# Mutational analysis of a minibinder against a Streptomyces HEPN domain protein

The target is a SAV-6107-like HEPN domain-containing protein from Streptomyces.

Target sequence: MRAEAPVHRWPDVGRMVDWRSADALVLTADSVLNRAVEAPPARELVEERSRRLRRGLGEWCEVFAGATHPGARALVRAGRRRVSRPEGGGGEENAWLVLRQVAALVRGFHDLAVRLRGHEGAESP

Starting binder sequence: KRDLFDVLMSVLAETGDDTEESEAFDQFLILALEALARSDGRSDEFSDEFVKAISSFKAKNIGSDDPKVQELTEKFAEAVRALRAA

Co-folded model of the target and the binder:
Amino acid sequence: MRAEAPVHRWPDVGRMVDWRSADALVLTADSVLNRAVEAPPARELVEERSRRLRRGLGEWCEVFAGATHPGARALVRAGRRRVSRPEGGGGEENAWLVLRQVAALVRGFHDLAVRLRGHEGAESP
Amino acid sequence: KRDLFDVLMSVLAETGDDTEESEAFDQFLILALEALARSDGRSDEFSDEFVKAISSFKAKNIGSDDPKVQELTEKFAEAVRALRAA
Repeated sequence: MRAEAPVHRWPDVGRMVDWRSADALVLTADSVLNRAVEAPPARELVEERSRRLRRGLGEWCEVFAGATHPGARALVRAGRRRVSRPEGGGGEENAWLVLRQVAALVRGFHDLAVRLRGHEGAESP
Repeated sequence: KRDLFDVLMSVLAETGDDTEESEAFDQFLILALEALARSDGRSDEFSDEFVKAISSFKAKNIGSDDPKVQELTEKFAEAVRALRAA
């Protein structure tokens, strides 16, 4: 008799994700994360990257919306809280800190999706 | 086989299914993701940065009464140590 935990549901990331766009976005996320937290870039750049990364984060949350794994659910819920957060509240320092949080979540979704893609076989990007 | 991202996902699967309302939980998740990005997922290069990140997170949360954050931190640290020993 087999006594196993339920299998987690995962999205078909090989079909659902625009990988060219996703790979470009994660480079933006990494550039944010590689910058020192105490040295924010120019306000214009923070705002531009925030728009791109928040949009991409929202798209990742939609891709993983039906996933049942608690780690994926944690990513989706943290991502949705950041996507829905009003821009500009709390000044420039708050916007930079929020941007870094968004970037980290985008990177986390990308890492997860890459791993799922690899497990589905040898699909090339 | 297992890397640091798999460790994080396993820890999350074991400990939390209803901690989504906690800002401290979000901060743990985000800190772990930042540390993983710095390490490129390699446990050997991550070890010093991971220890610094976990120590900093614990220091920031010493005044916190959220035992779930402390549980997650300890489980993640244990799993990373096990990964390094393999």

All structures are computed, as is every verdict on whether a mutation strengthens, weakens or maintains binding; nothing is measured.

## 1. E20→L, L29→Y

In the starting binder, loop residue E20 forms a salt bridge with target R77, and L29 in helix 2 rests on target A74 and L75. The mutant ranks worse. L20 makes a backbone hydrogen bond with target R81, and Y29 meets target L75 and L105. Binder L33 loses target L105 and G108, suggesting that the tyrosine crowds its neighbour.

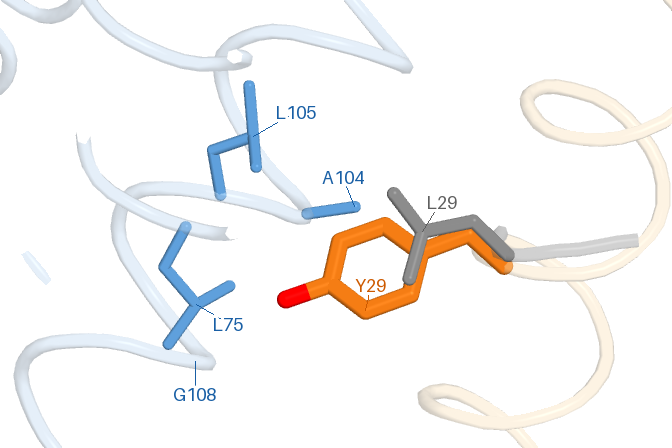
L29→Y (old side chain gray, new orange) near target L75, A104, L105 and G108 (blue), with the old binder overlaid on the new pose. Each close-up shows one of several predicted models, with close polar atoms joined by dashes; the text counts only contacts that most of the models share.

## 2. F5→K, E23→D, D26→E

F5 in helix 1 lies against target D111, L112 and R115. In helix 2, E23 pairs with target R82, and D26 with R81 and R82. Predicted binding is reduced. Both replacement acids find arginines, but K5, although paired with target D111, loses L112 and R115 and approaches the positively charged R107. Lost aromatic packing is a plausible cause.

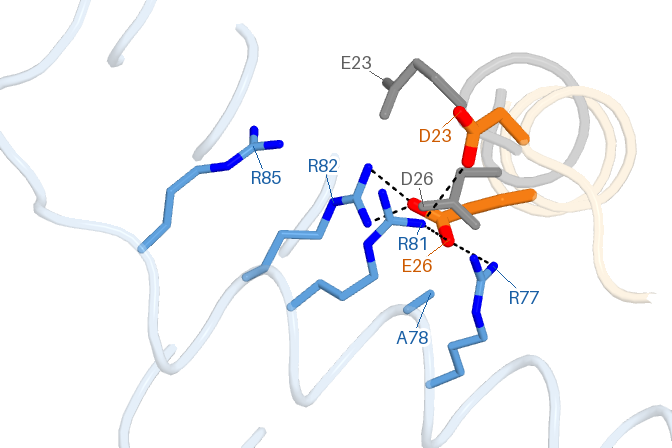
D26→E and E23→D beside target R77, A78, R81, R82 and R85.

## 3. F5→W, A13→Q, E20→Y

These mutations replace the ring over target L112, a helix 1 alanine against target H69, and the acid paired with target R77. Predicted binding is essentially unchanged, and the starting design remains the incumbent. W5 covers target G108, L112 and R115, Q13 hydrogen-bonds to target H8 and H69, and Y20 only grazes R77. Either the E20 salt bridge is dispensable or new contacts offset its loss.

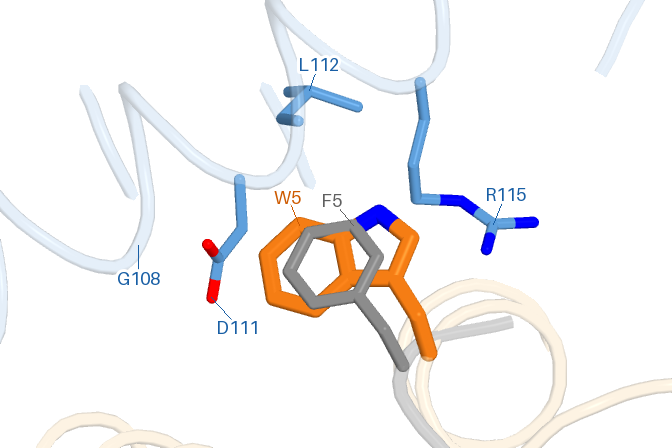
F5→W with target G108, D111, L112 and R115.

## 4. D40→G, V51→E, S56→E

Loop residue D40 and helix 3 residues V51 and S56 have no consistent target contact. The mutant ranks better and becomes the incumbent. The replacements also lack stable contacts, so the cause is unclear, although binder E21 gains a salt bridge to target R81 and binder R38 no longer sits close to target R100.

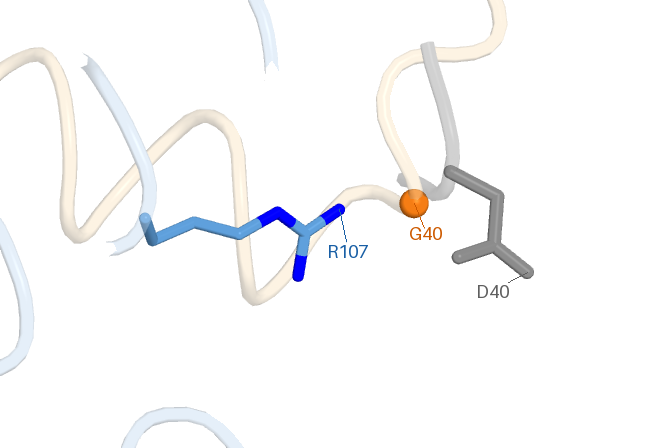
D40→G with target R107.

## 5. F25→I, E45→N

F25 in helix 2 sits on target A74, while loop residue E45 has no regular partner. Predicted binding is improved, and both mutations carry forward. I25 only brushes target A74 and R77, but binder S22, I30 and A37 gain contacts with target R77, R82 and L33, respectively. The smaller side chain may let helix 2 settle differently, though its effect is not isolated.

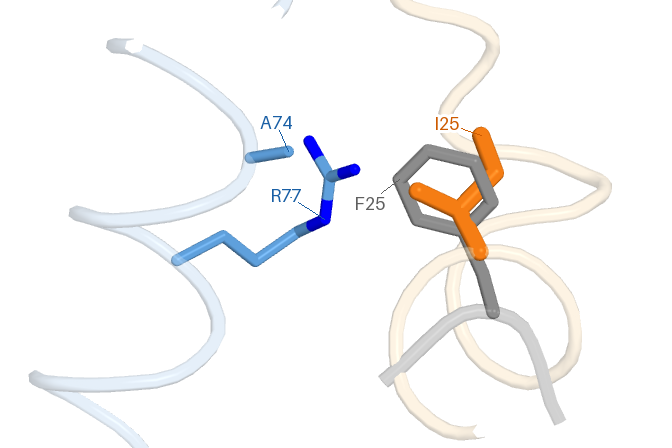
F25→I beside target A74 and R77.

## 6. D3→I, M9→I, I30→L

Loop residue D3 pairs with target R115, M9 in helix 1 spans target H69, G71 and L112, and I30 in helix 2 contacts target R82, Q101 and L105. This combination ranks worse than the incumbent. I3 loses the salt bridge, I9 falls short of L112, and L30 gives up R82. Any of these losses could contribute.

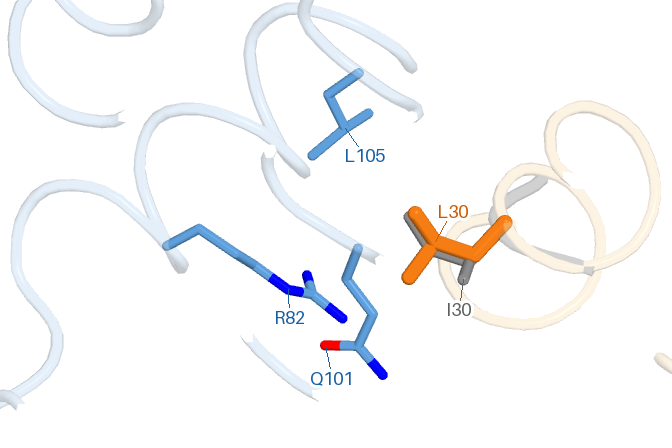
I30→L with target R82, Q101 and L105.

## 7. D3→E, A13→W, D17→E

D3 pairs with target R115, A13 skims target H69 and P70, and loop residue D17 bridges target R73 and R77. Predicted binding is sharply reduced. W13 lies against target H8, H69 and P70, but neither glutamate holds a partner. Keeping the charge appears insufficient: the longer acids may fit poorly, or the tryptophan may disturb their placement.

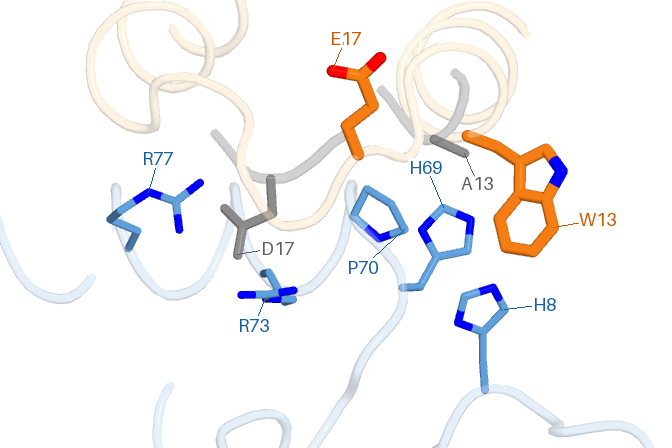
A13→W and D17→E near target H8, H69, P70, R73 and R77.

## 8. D6→L, D26→T

D6 in helix 1 forms a salt bridge with target R115, as D26 does with target R81 and R82. The mutant ranks worse. L6 leans on R115 and T26 on target A78, but such packing probably cannot repay the loss of charge pairing.

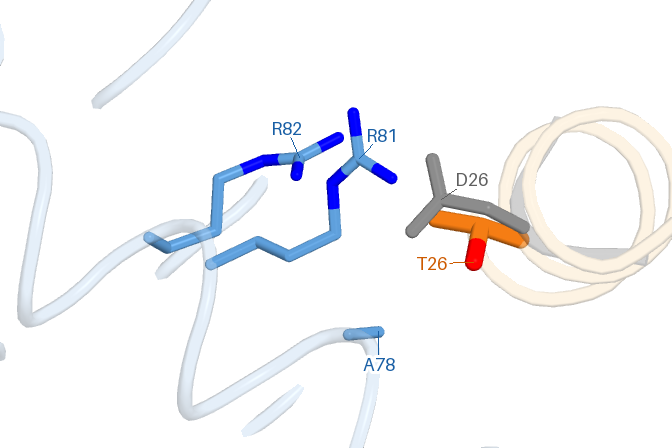
D26→T beside target A78, R81 and R82.

## 9. D17→L, L29→M

In the incumbent, D17 engages target R73 and R77, and L29 covers target A74 and L75. Predicted binding is reduced. M29 keeps the same partners, whereas L17 manages only a backbone hydrogen bond with R77, making the missing salt bridges the likelier explanation.

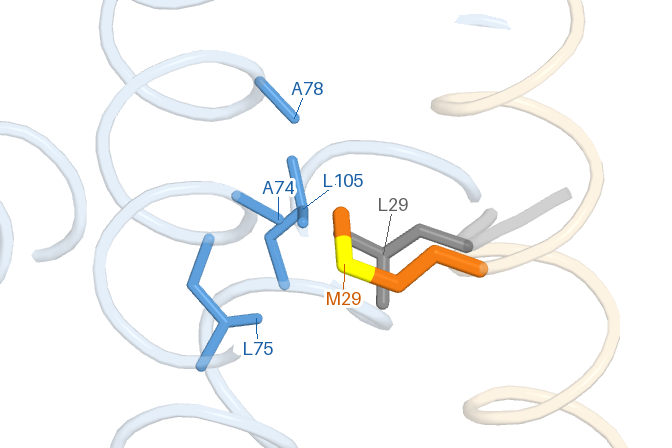
L29→M with target A74, L75, A78 and L105.

## 10. D3→Y, S22→D

D3 pairs with target R115, and S22 in helix 2 touches target R77. The result ranks worse. D22 gains salt bridges to target R77 and R81, while Y3 finds no lasting partner. Another acid near arginines already served by binder D17 and D26 may be worth less than the lost R115 pair.

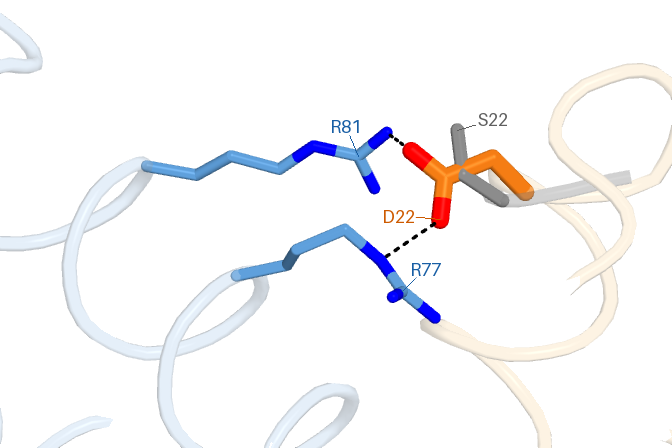
S22→D beside target R77 and R81.

## 11. F5→H, I30→V, L33→N

F5 covers target G108, D111, L112 and R115, and I30 meets target R82, Q101 and L105. Binder L33, in helix 2, rests on target A104 and L105. The mutant ranks far worse. H5 loses G108, V30 loses R82 and N33 loses L105. Smaller or more polar side chains probably cover this largely nonpolar surface poorly.

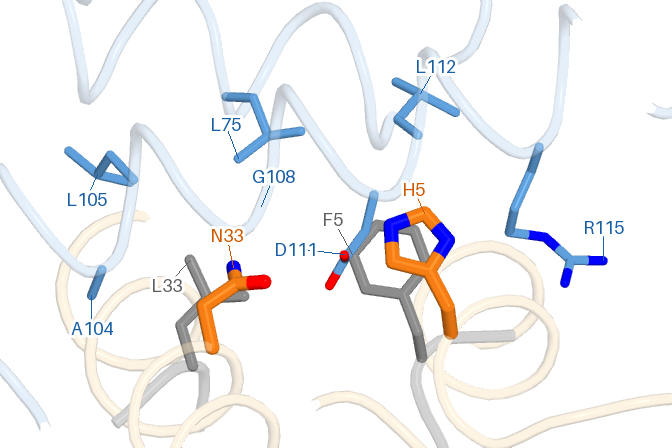
F5→H and L33→N with target L75, A104, L105, G108, D111, L112 and R115.

## 12. S22→R, E23→Y, L33→S

S22 contacts target R77, E23 grazes target R81, and binder L33 sits on target A104 and L105. Predicted binding is greatly reduced. No reliable pose emerges, so the new contacts are unknown. Arginine may repel the target's arginines, and serine would remove hydrophobic packing.

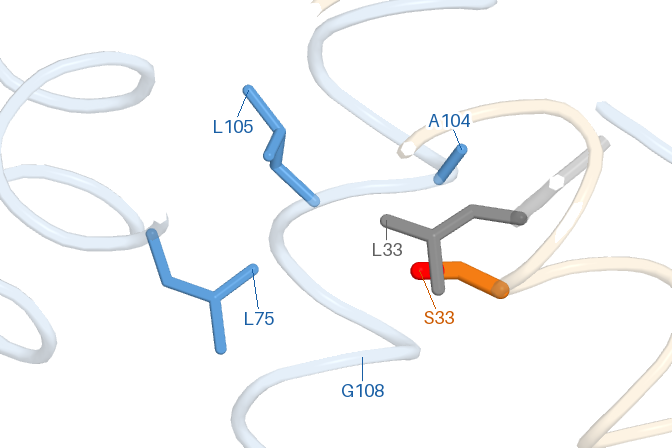
L33→S near target L75, A104, L105 and G108.

## 13. D3→L, M9→R, D26→I

D3 and D26 supply salt bridges to target R115, R81 and R82, while M9 lies across target H69, G71 and L112. This mutant ranks far worse, and its placement on the target is uncertain. Removing acids while adding an arginine probably conflicts with the site's positive charge.

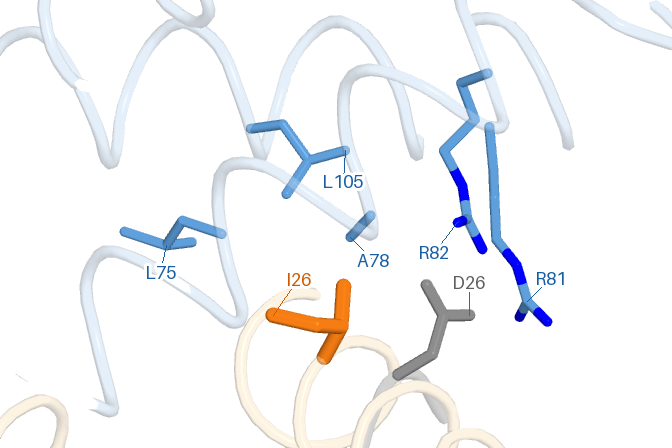
D26→I with target L75, A78, R81, R82 and L105.

## 14. F5→W, A13→S, L33→R

F5 occupies the patch around target L112, A13 skims target H69 and P70, and binder L33 contacts target A104 and L105. Predicted binding is strongly reduced, and the complex cannot be modelled with confidence. Since mutant 3 tolerates W5, suspicion falls on R33, a charge directed at nonpolar surface, though it is not tested alone.

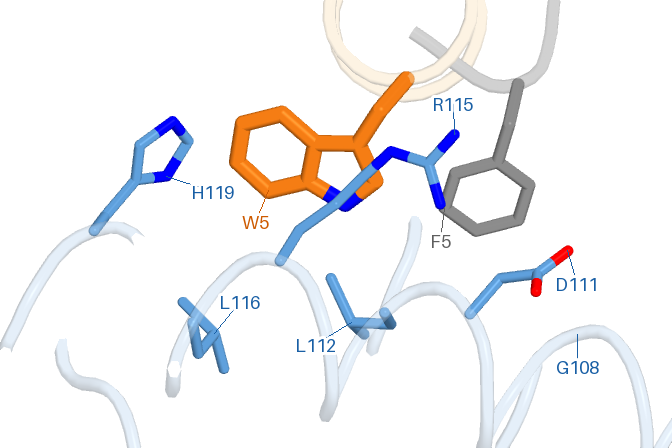
F5→W near target G108, D111, L112, R115, L116 and H119, with the mutant overlaid on the earlier design's pose.

## 15. L12→A, A13→Y, L33→F

In helix 1, L12 covers target G71 and A13 lightly touches target H69 and P70; binder L33 meets target A104 and L105. The mutant ranks worse. A12 scarcely reaches G71, Y13 presses on H69 and P70, and F33 contacts target L75, A104 and G108. The binder shifts, perhaps to accommodate the rings, separating M9 from target L112 and D17 from target R73.

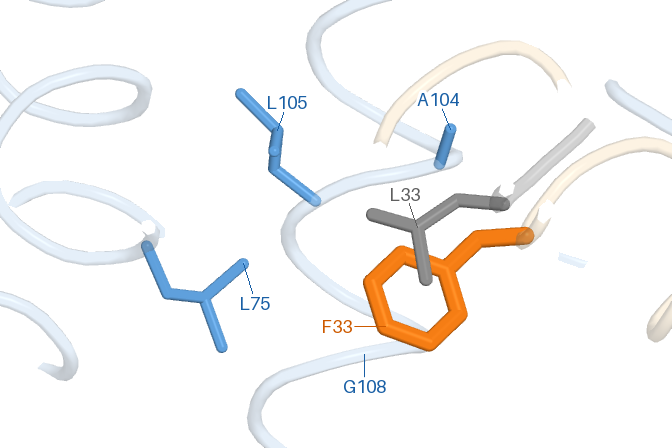
L33→F with target L75, A104, L105 and G108.

## 16. E14→K, L29→A, E34→L

E14 in helix 1 has no stable target partner, L29 rests on target A74 and L75, and E34 in helix 2 brushes target R100, Q101 and A104. Predicted binding is reduced. L34 settles against R100 and A104, but A29 hardly reaches L75, and the salt bridges of binder D17 and D26 rearrange. Lost packing at position 29 is a likely cost, and K14 adds positive charge against a basic site.

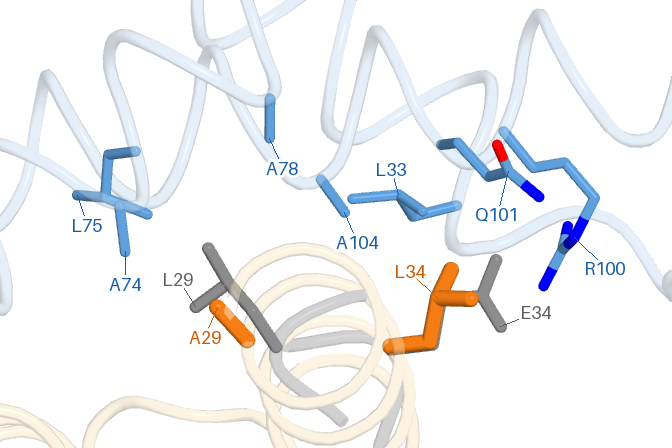
E34→L and L29→A with target L33, A74, L75, A78, R100, Q101 and A104.

## 17. K1→P, L4→V, E34→L

Neither the N-terminal K1 nor L4 in helix 1 consistently touches the target, and E34 only skims target R100, Q101 and A104. The mutant ranks better and replaces the incumbent. L34 rests on A104, and binder K60 gains contact with target L97. Leucine plausibly suits alanine's methyl group better than glutamate does, although P1 and V4, still without stable contacts, could contribute indirectly.

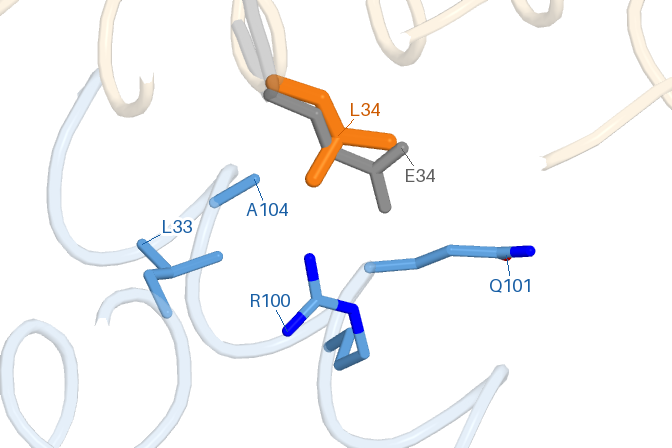
E34→L beside target L33, R100, Q101 and A104.

## The final design and what the target favors

Mutant 17 is the best design overall, ranking far better than the start, with a confidently predicted interface. It carries K1→P, L4→V, F25→I, E34→L, D40→G, E45→N, V51→E and S56→E. In this model, binder E56 also touches target V37 and pairs with target R100.

Final binder sequence: PRDVFDVLMSVLAETGDDTEESEAIDQFLILALLALARSGGRSDNFSDEFEKAISEFKAKNIGSDDPKVQELTEKFAEAVRALRAA

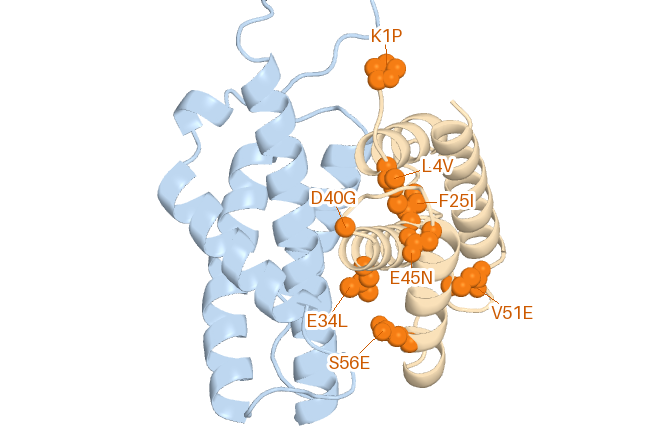
The final complex, with the target pale blue, the binder pale orange and side chains that differ from the start as orange spheres.

The predictions favor a hydrophobic centre flanked by acids, although individual roles are inferred from combined mutations. Helix 1 supplies an aromatic residue at position 5 over target G108 and L112, a long nonpolar side chain at 9, and leucine at 12 over target G71. Helix 2 supplies medium-sized aliphatic residues at 29, 30, 33 and 34 against target A74, L75, Q101, A104 and L105. Around this centre, binder D3 and D6 pair with target R115, D17 with target R73 and R77, E23 with target R81, and D26 with target R81 and R82.

The predictions disfavor removing those aspartates, placing positive charge in the interface, and putting small, polar or aromatic residues at binder positions 29 and 33. They favor keeping the central side chains and aspartates intact while adjusting the margins of the interface and positions outside it.